# Fitting a nanobody to an ABM domain-containing protein

The surface this nanobody covers is mostly helical, with adjoining loops and a mix of charged and small nonpolar side chains. It belongs to an ABM domain-containing protein from Leifsonia shinshuensis.

Target sequence: MSVIVVMKVPVDVDVFMRTLTERADEYERMQALAQAAGGRSHRYATGDGSGFLIDEWTSVDAFKGFFRRDDVVAFMASVGVDTDAERLILIGDAIDSPDRYDLNPAPATARLATTAAPGGASTAP

Starting nanobody: QVQLQESGGGLVQPGGSLRLSCAASGSDVSKSWFGWYRQPPGKQREWVATITKKDRKLYADSVKGRFAISRDNAKNTVYLQMNDLKPEDTAVYYCNAWGKRTLSWGQGTQVTVSS

Both the structures and the binding changes come from computer modelling, not from measurement. Each variant is built on and compared with the baseline, the best design so far. Numbering is sequential along each chain, and every substitution is in the binder.

## CDR2 and the edge of CDR3

Binder Leu58, in CDR2, rests against target Asp70, Val73 and Ala74. Is predicted binding better after L58R, or not?

Prediction: Not. It's worse, and the variant cannot be placed reliably. Arginine might seem a partner for target Asp70, but it probably fits the neighbouring nonpolar patch less well than leucine.

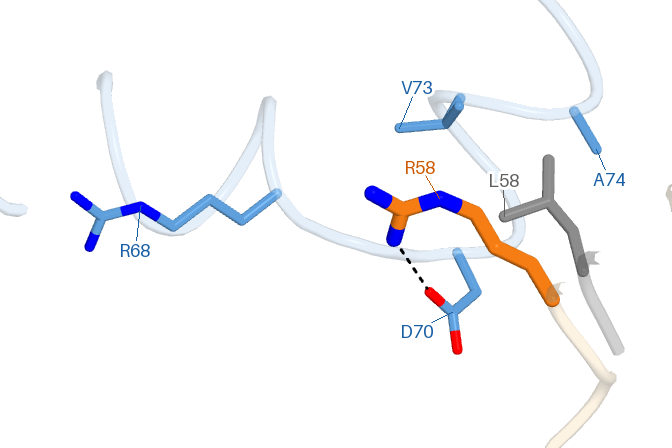
L58R near target Arg68, Asp70, Val73 and Ala74, with the old side chain gray, the new one orange and target residues blue. In every panel, a dashed line is a polar contact in that particular model; only those that persist from model to model count as bonds in the text.

Binder Thr52 hydrogen-bonds to target Asp84, which Lys53 grazes. Arg56 brushes target Val73, Thr83 and Asp84, and Arg101 just reaches target Arg18. Should we expect T52V, K53E, R56N and R101Y to leave binding intact, or change it?

Prediction: Change it, for the worse. The pose is uncertain. Valine cannot keep threonine's hydrogen bond and glutamate may repel target Asp84, but neither effect is isolated.

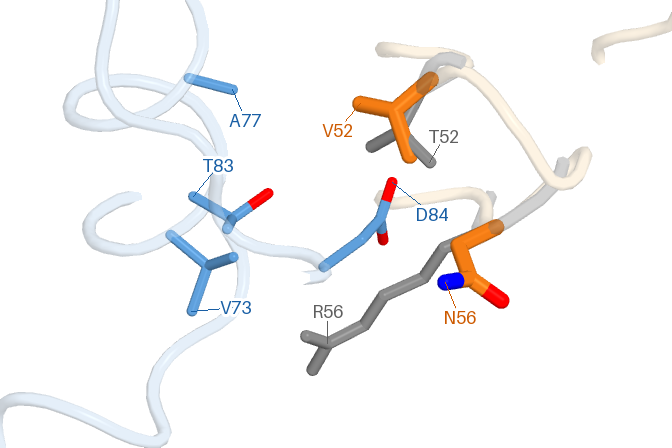
R56N and T52V, overlaid on the baseline pose, near target Val73, Ala77, Thr83 and Asp84.

Like Lys53 and Arg56, binder Tyr59 and Leu103 make only glancing contact, in their case with target Asp70 and Glu22 respectively. Would K53Y, R56K, Y59F and L103V be expected to mature affinity?

Prediction: No, they erode it. No dependable pose emerges, and such light contacts do not explain the loss.

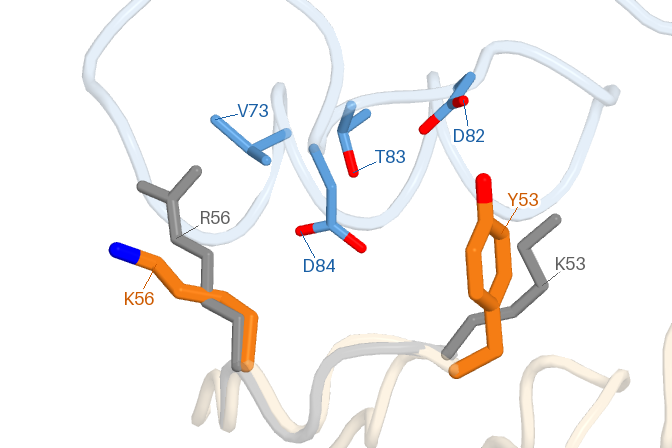
R56K and K53Y, overlaid on the baseline pose, near target Val73, Asp82, Thr83 and Asp84.

Binder Arg101, in CDR3, skims the similarly charged target Arg18. Does R101I give better predicted affinity than the baseline has?

Prediction: No, poorer affinity, with an unsettled pose. Removing the positive charge is apparently not enough.

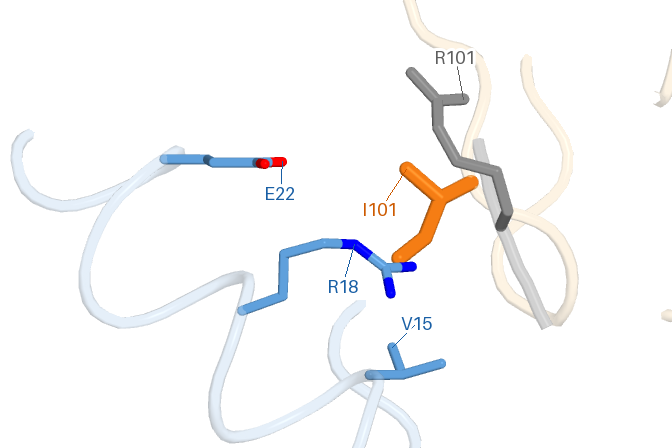
R101I, overlaid on the baseline pose, near target Val15, Arg18 and Glu22.

R101G removes that same side chain beside target Arg18 altogether. Were the binder to carry it, how would it fare?

Prediction: Likely better than the baseline, and R101G is carried forward. Gly101 lightly meets target Asp12 and Val15, while binder Trp98 gains contact with Val15. A small residue may let CDR3 settle closer.

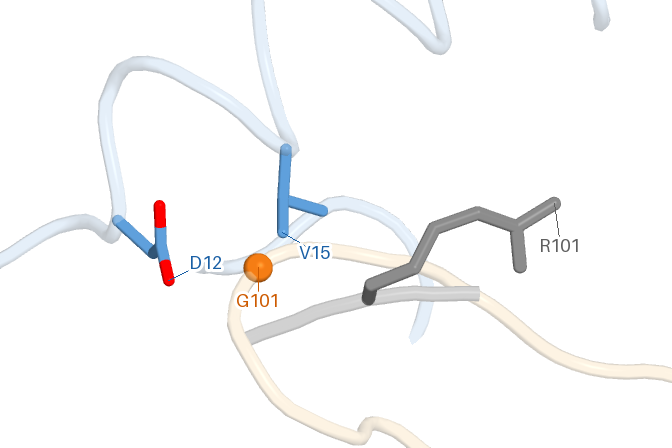
R101G near target Asp12 and Val15, with the old binder overlaid on the new pose.

Binder Arg56 sits at the fringe of target Val73, Thr83 and Asp84. Is modelled binding better after R56F, or not?

Prediction: Not. It's far worse, with no trustworthy placement. A flexible, positive side chain plausibly suits this acidic target loop better than a nonpolar ring.

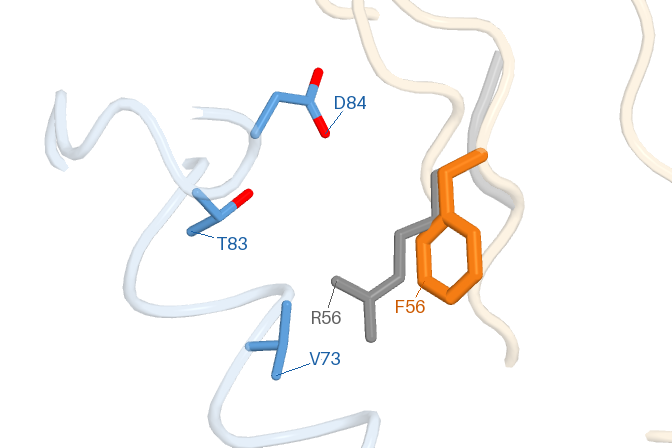
R56F beside target Val73, Thr83 and Asp84.

## CDR3 and the neighbouring loops

Binder Lys100 has no lasting contact with the target. Should we expect K100N to leave binding intact, or change it?

Prediction: Change it, for the worse. The pose is unresolved, and the contacts offer no explanation.

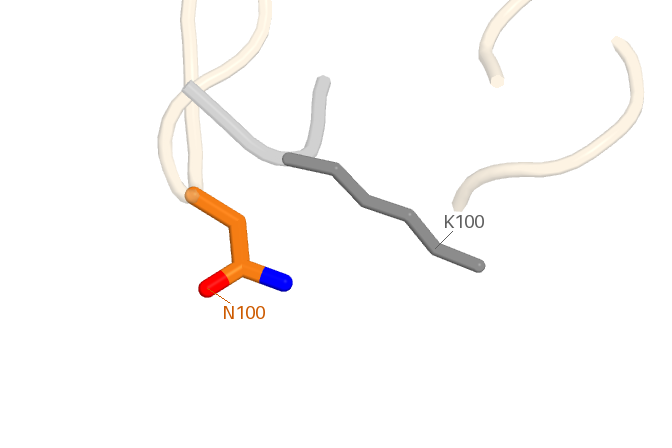
K100N, overlaid on the baseline pose, with no target residue close enough to draw.

In CDR1, Trp33 grazes target Ala77, Val81 and Asp82. Binder Trp98 lies against target Val15, Ser78 and Gly80 and hydrogen-bonds to the Ala77 backbone. Binder Leu103 now leans on target Arg23, while Lys100 stays free. Would W33V, W98N, K100N and L103H be expected to mature affinity?

Prediction: Yes, by a large margin, and all four enter the baseline.

The binder shifts, with Val33 against target Ala77. Asn98 hydrogen-bonds to target Arg23 and touches Ser78, while His103 nestles against target Arg23 and Glu26, hydrogen-bonding to each. Binder Tyr59, Asn100 and Gly101 gain backbone hydrogen bonds with target Asp70, Arg18 and Arg23 respectively. Thr50 meets target Ala74, though Lys54 loses its backbone bond to target Asp84.

Shedding bulky rings may let polar groups reach their partners, but no substitution can be credited separately. K100N, unfavourable alone, is at least tolerated here.

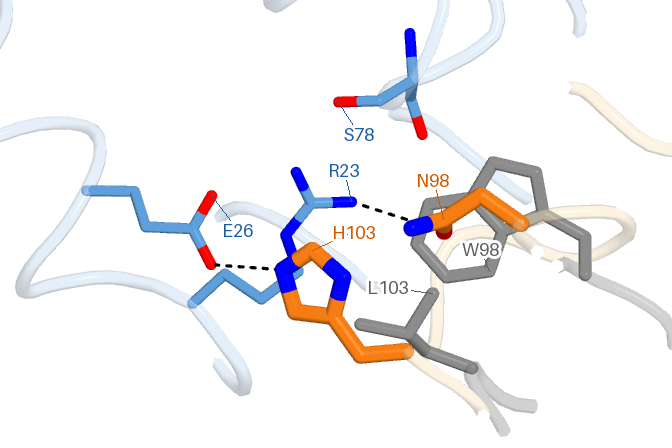
W98N and L103H near target Arg23, Glu26 and Ser78, with the old binder overlaid on the new pose.

Binder Arg56 now hydrogen-bonds to the target's Thr83 backbone, near the like charge of target Arg87. Asn100 and Gly101 make their backbone bonds to target Arg18 and Arg23. Do R56K, N100T and G101D give better predicted affinity?

Prediction: No, poorer affinity. Lys56 keeps the hydrogen bond and adds a salt bridge to target Asp84. However, Thr100 and Asp101 only brush target Arg18, and His103 loses its bonds to target Arg23 and Glu26. The CDR3 losses seem to outweigh the new charge pair.

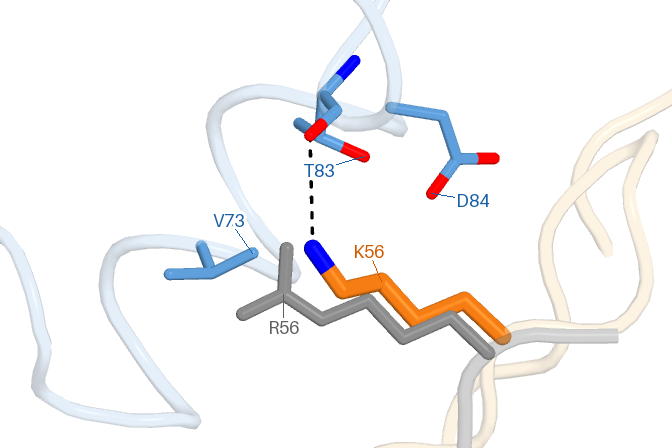
R56K beside target Val73, Thr83 and Asp84.

Binder Leu58 covers target Asp70, Val73 and Ala74, Gly99 has no regular partner, and Asn100 bonds to target Arg18. How would a binder carrying L58H, G99W and N100E fare?

Prediction: Likely on par with the baseline, which stays. In a shifted pose, His58 hydrogen-bonds to target Asp70 and still covers Val73, while Trp99 and Glu100 skim target Asp12. Binder Tyr37 gains a bond to target Arg23, and Lys54 and Arg56 engage target Asp84. Binder Tyr59 and Gly101 lose their backbone bonds, and Asn98 its packing against target Ser78. Gains and losses appear to cancel.

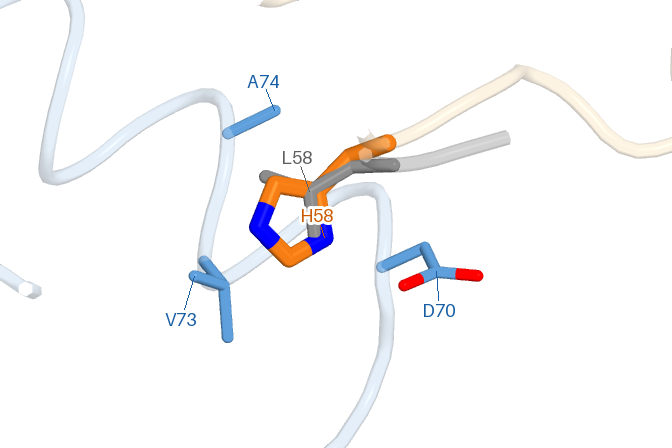
L58H beside target Asp70, Val73 and Ala74.

## Along the target helix from Asp70 to Ser78

Binder Thr50 touches target Ala74, and Thr52 grazes target Ala77, Thr83 and Asp84. Tyr59 has a backbone bond to target Asp70, and Asn98 links target Arg23 and Ser78. Would T50W, T52W, Y59G and N98W be expected to mature affinity?

Prediction: No, they erode it severely, leaving no credible pose. Three added tryptophans may crowd the interface, and glycine may loosen the binder's backbone.

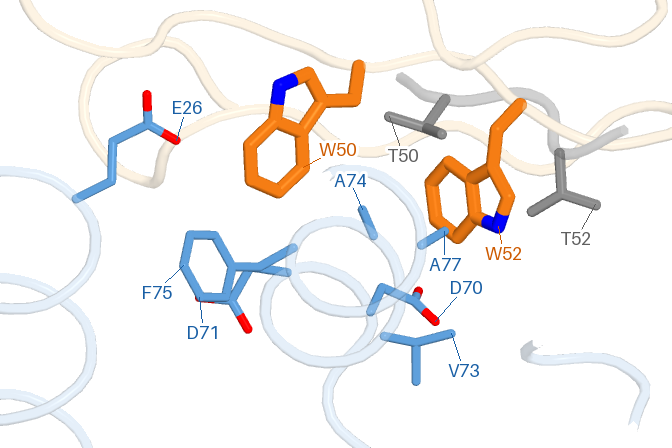
T52W and T50W near target Glu26, Asp70, Asp71, Val73, Ala74, Phe75 and Ala77.

Binder Thr50 and Leu58 share target Ala74, Leu58 also covers target Asp70 and Val73, and Gly99 is unengaged. Do T50S, L58F and G99S give better predicted affinity?

Prediction: No, far poorer affinity. The placement is doubtful, so we can only infer that this patch is sensitive to shape, even when the chemistry is similar.

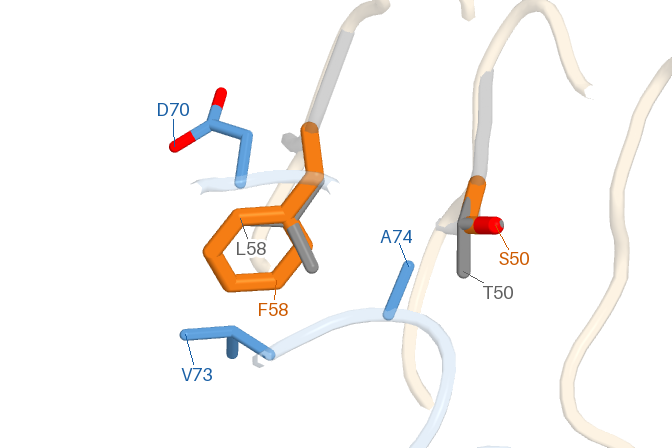
L58F and T50S, overlaid on the baseline pose, near target Asp70, Val73 and Ala74.

Binder Asn98 hydrogen-bonds to target Arg23 and rests on Ser78. Were the binder to carry N98Y, how would it fare?

Prediction: Likely far worse than the baseline. Tyr98 presses against both residues but lacks the hydrogen bond, suggesting that a ring cannot replace the compact amide.

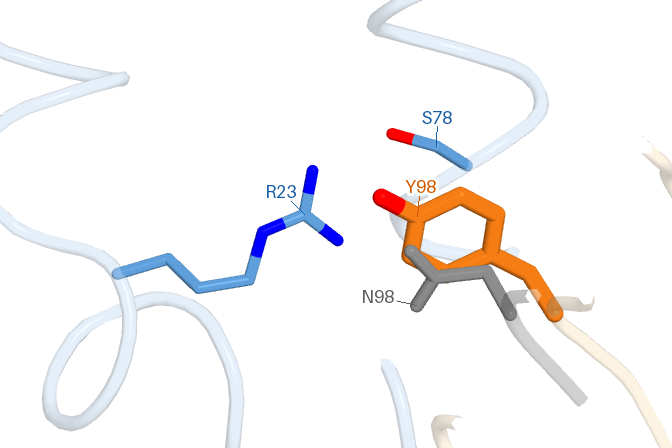
N98Y beside target Arg23 and Ser78.

Alongside Asn98's hold on target Arg23 and Ser78, binder Thr102 skims target Arg18 and Glu22, and His103 bonds to target Arg23 and Glu26. Is predicted binding better after N98L, T102Y and H103D, or not?

Prediction: Not. It's far worse. The binder moves, putting Leu98 against target Val15 and Ser78. Asp103 forms a salt bridge with target Arg18, and Tyr102 finds no stable partner. Binder Val33 and Thr50 lose their packing, and Asn100 its backbone bond. The new charge pair probably cannot repay the disruption around target Arg23.

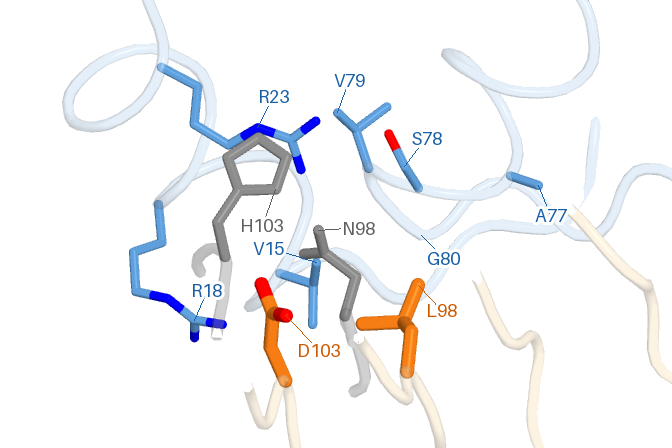
N98L and H103D near target Val15, Arg18, Arg23, Ala77, Ser78, Val79 and Gly80.

## CDR2 and CDR3 across the helical face

Binder Thr50 and Leu58 cover the patch around target Ala74, while Tyr59 and Gly101 make backbone bonds to target Asp70 and Arg23. Should we expect T50P, L58Y, Y59L and G101H to leave binding intact, or change it?

Prediction: Change it, much for the worse, with no clear pose. Proline may distort the binder's strand, and the larger residues at 58 and 101 may fit poorly.

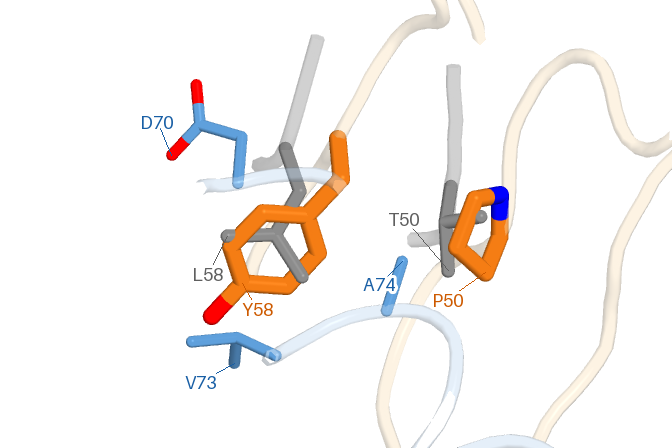
L58Y and T50P near target Asp70, Val73 and Ala74.

Binder Asp28, in CDR1, makes no persistent contact, whereas Tyr59 and Gly101 hold those bonds to target Asp70 and Arg23. Is modelled binding better after D28T, Y59I and G101S, or not?

Prediction: Better, yes, and all three join the baseline. The pose shifts: Ser101 gains a backbone bond with target Asp12 and sits against target Asp14, hydrogen-bonding to it. Ile59 merely grazes target Asp70, and Thr28 stays free. Framework Tyr37 and Gln44 gain hydrogen bonds to target Ser78 and Arg29 respectively. Binder Thr50 and Asn98 give up their earlier packing, and Asn100 its bond to target Arg18. Serine may help by adding a hydroxyl while staying small, though its effect is not isolated.

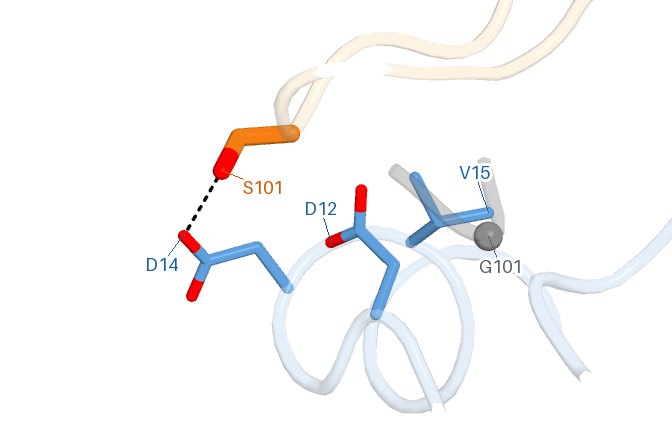
G101S near target Asp12, Asp14 and Val15, with the old binder overlaid on the new pose.

Binder Asn98 now touches target Val15 and hydrogen-bonds to the backbone of target Ala77 and Ser78. Arg56 brushes target Val73, Thr83 and Asp84, and Leu58 still covers target Asp70, Val73 and Ala74. Should we expect binding to stay intact with R56N, L58Q and N98I, or change?

Prediction: It changes greatly for the worse, and the pose is unreliable. Isoleucine cannot make the amide's hydrogen bonds, and glutamine is less hydrophobic than leucine. Either may contribute, as may losing the arginine.

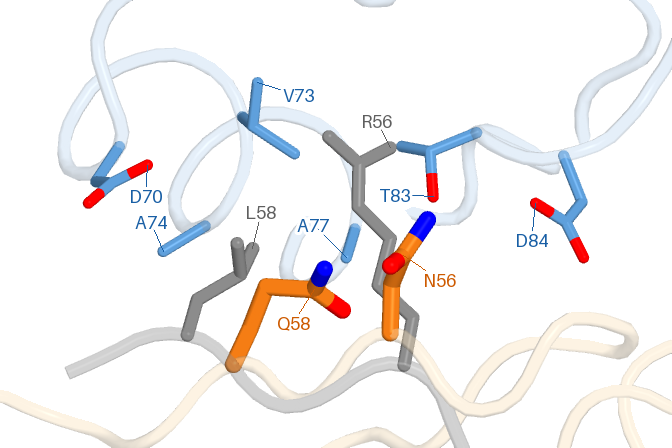
L58Q and R56N near target Asp70, Val73, Ala74, Ala77, Thr83 and Asp84.

With binder Asn98 now facing target Val15, Ala77 and Ser78, would N98Y be expected to mature affinity?

Prediction: No, it erodes it sharply. Tyr98 lies against target Ser78 without the bonds to the target backbone. Binder Thr50 regains target Ala74 and Ile59 makes a backbone bond to target Asp70, but Tyr37 and Gln44 lose their hydrogen bonds. In both settings, tyrosine seems too large to bond as asparagine does.

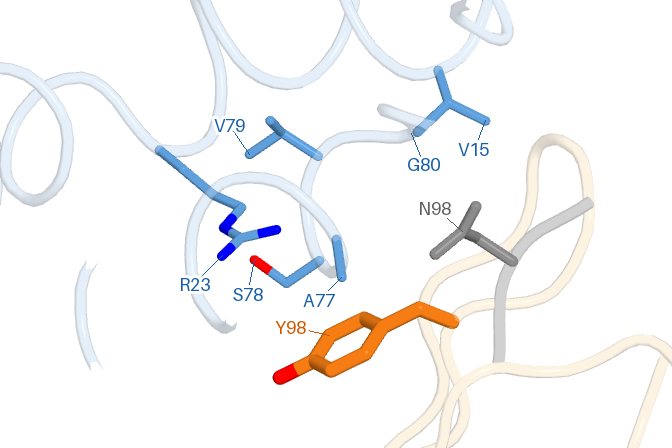
N98Y near target Val15, Arg23, Ala77, Ser78, Val79 and Gly80.

## The whole interface

The best design carries D28T, W33V, Y59I, W98N, K100N, R101S and L103H. It is predicted to bind far better than the start, through a confidently modelled interface.

Final sequence: QVQLQESGGGLVQPGGSLRLSCAASGSTVSKSVFGWYRQPPGKQREWVATITKKDRKLIADSVKGRFAISRDNAKNTVYLQMNDLKPEDTAVYYCNANGNSTHSWGQGTQVTVSS

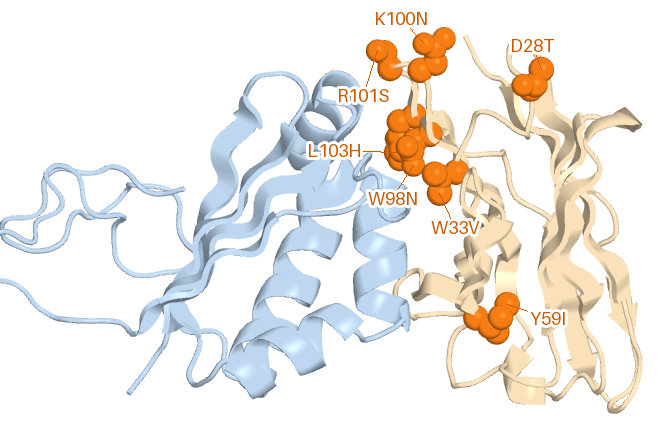
The final complex, with the target pale blue, the binder pale orange and side chains that differ from the start as orange spheres.

The predictions favour a polar CDR3. Asn98 reaches the backbone of target Ala77 and Ser78, and a small, uncharged residue at 101 fits beside target Asp12 and Asp14. Asn100 adds a backbone bond to target Asp12, and His103 lies against target Val15, Thr19 and Arg23, hydrogen-bonding to the last. These residues arrive in combinations, so their individual shares are uncertain.

Across target Val73, Ala74 and Ala77, the predictions favour nonpolar cover from binder Leu58, Trp47 and Val33. Polar partners surround it: binder Thr52 and Lys54 for target Asp84, Lys64 for target Asp70, Tyr37 for target Ser78, and Gln44 for target Arg29.

The clearest things to avoid are tyrosine at binder position 98, phenylalanine at 56, arginine at 58 and isoleucine at 101, each predicted to weaken binding on its own. The predictions also disfavour gaining a salt bridge at the cost of CDR3's hydrogen bonds.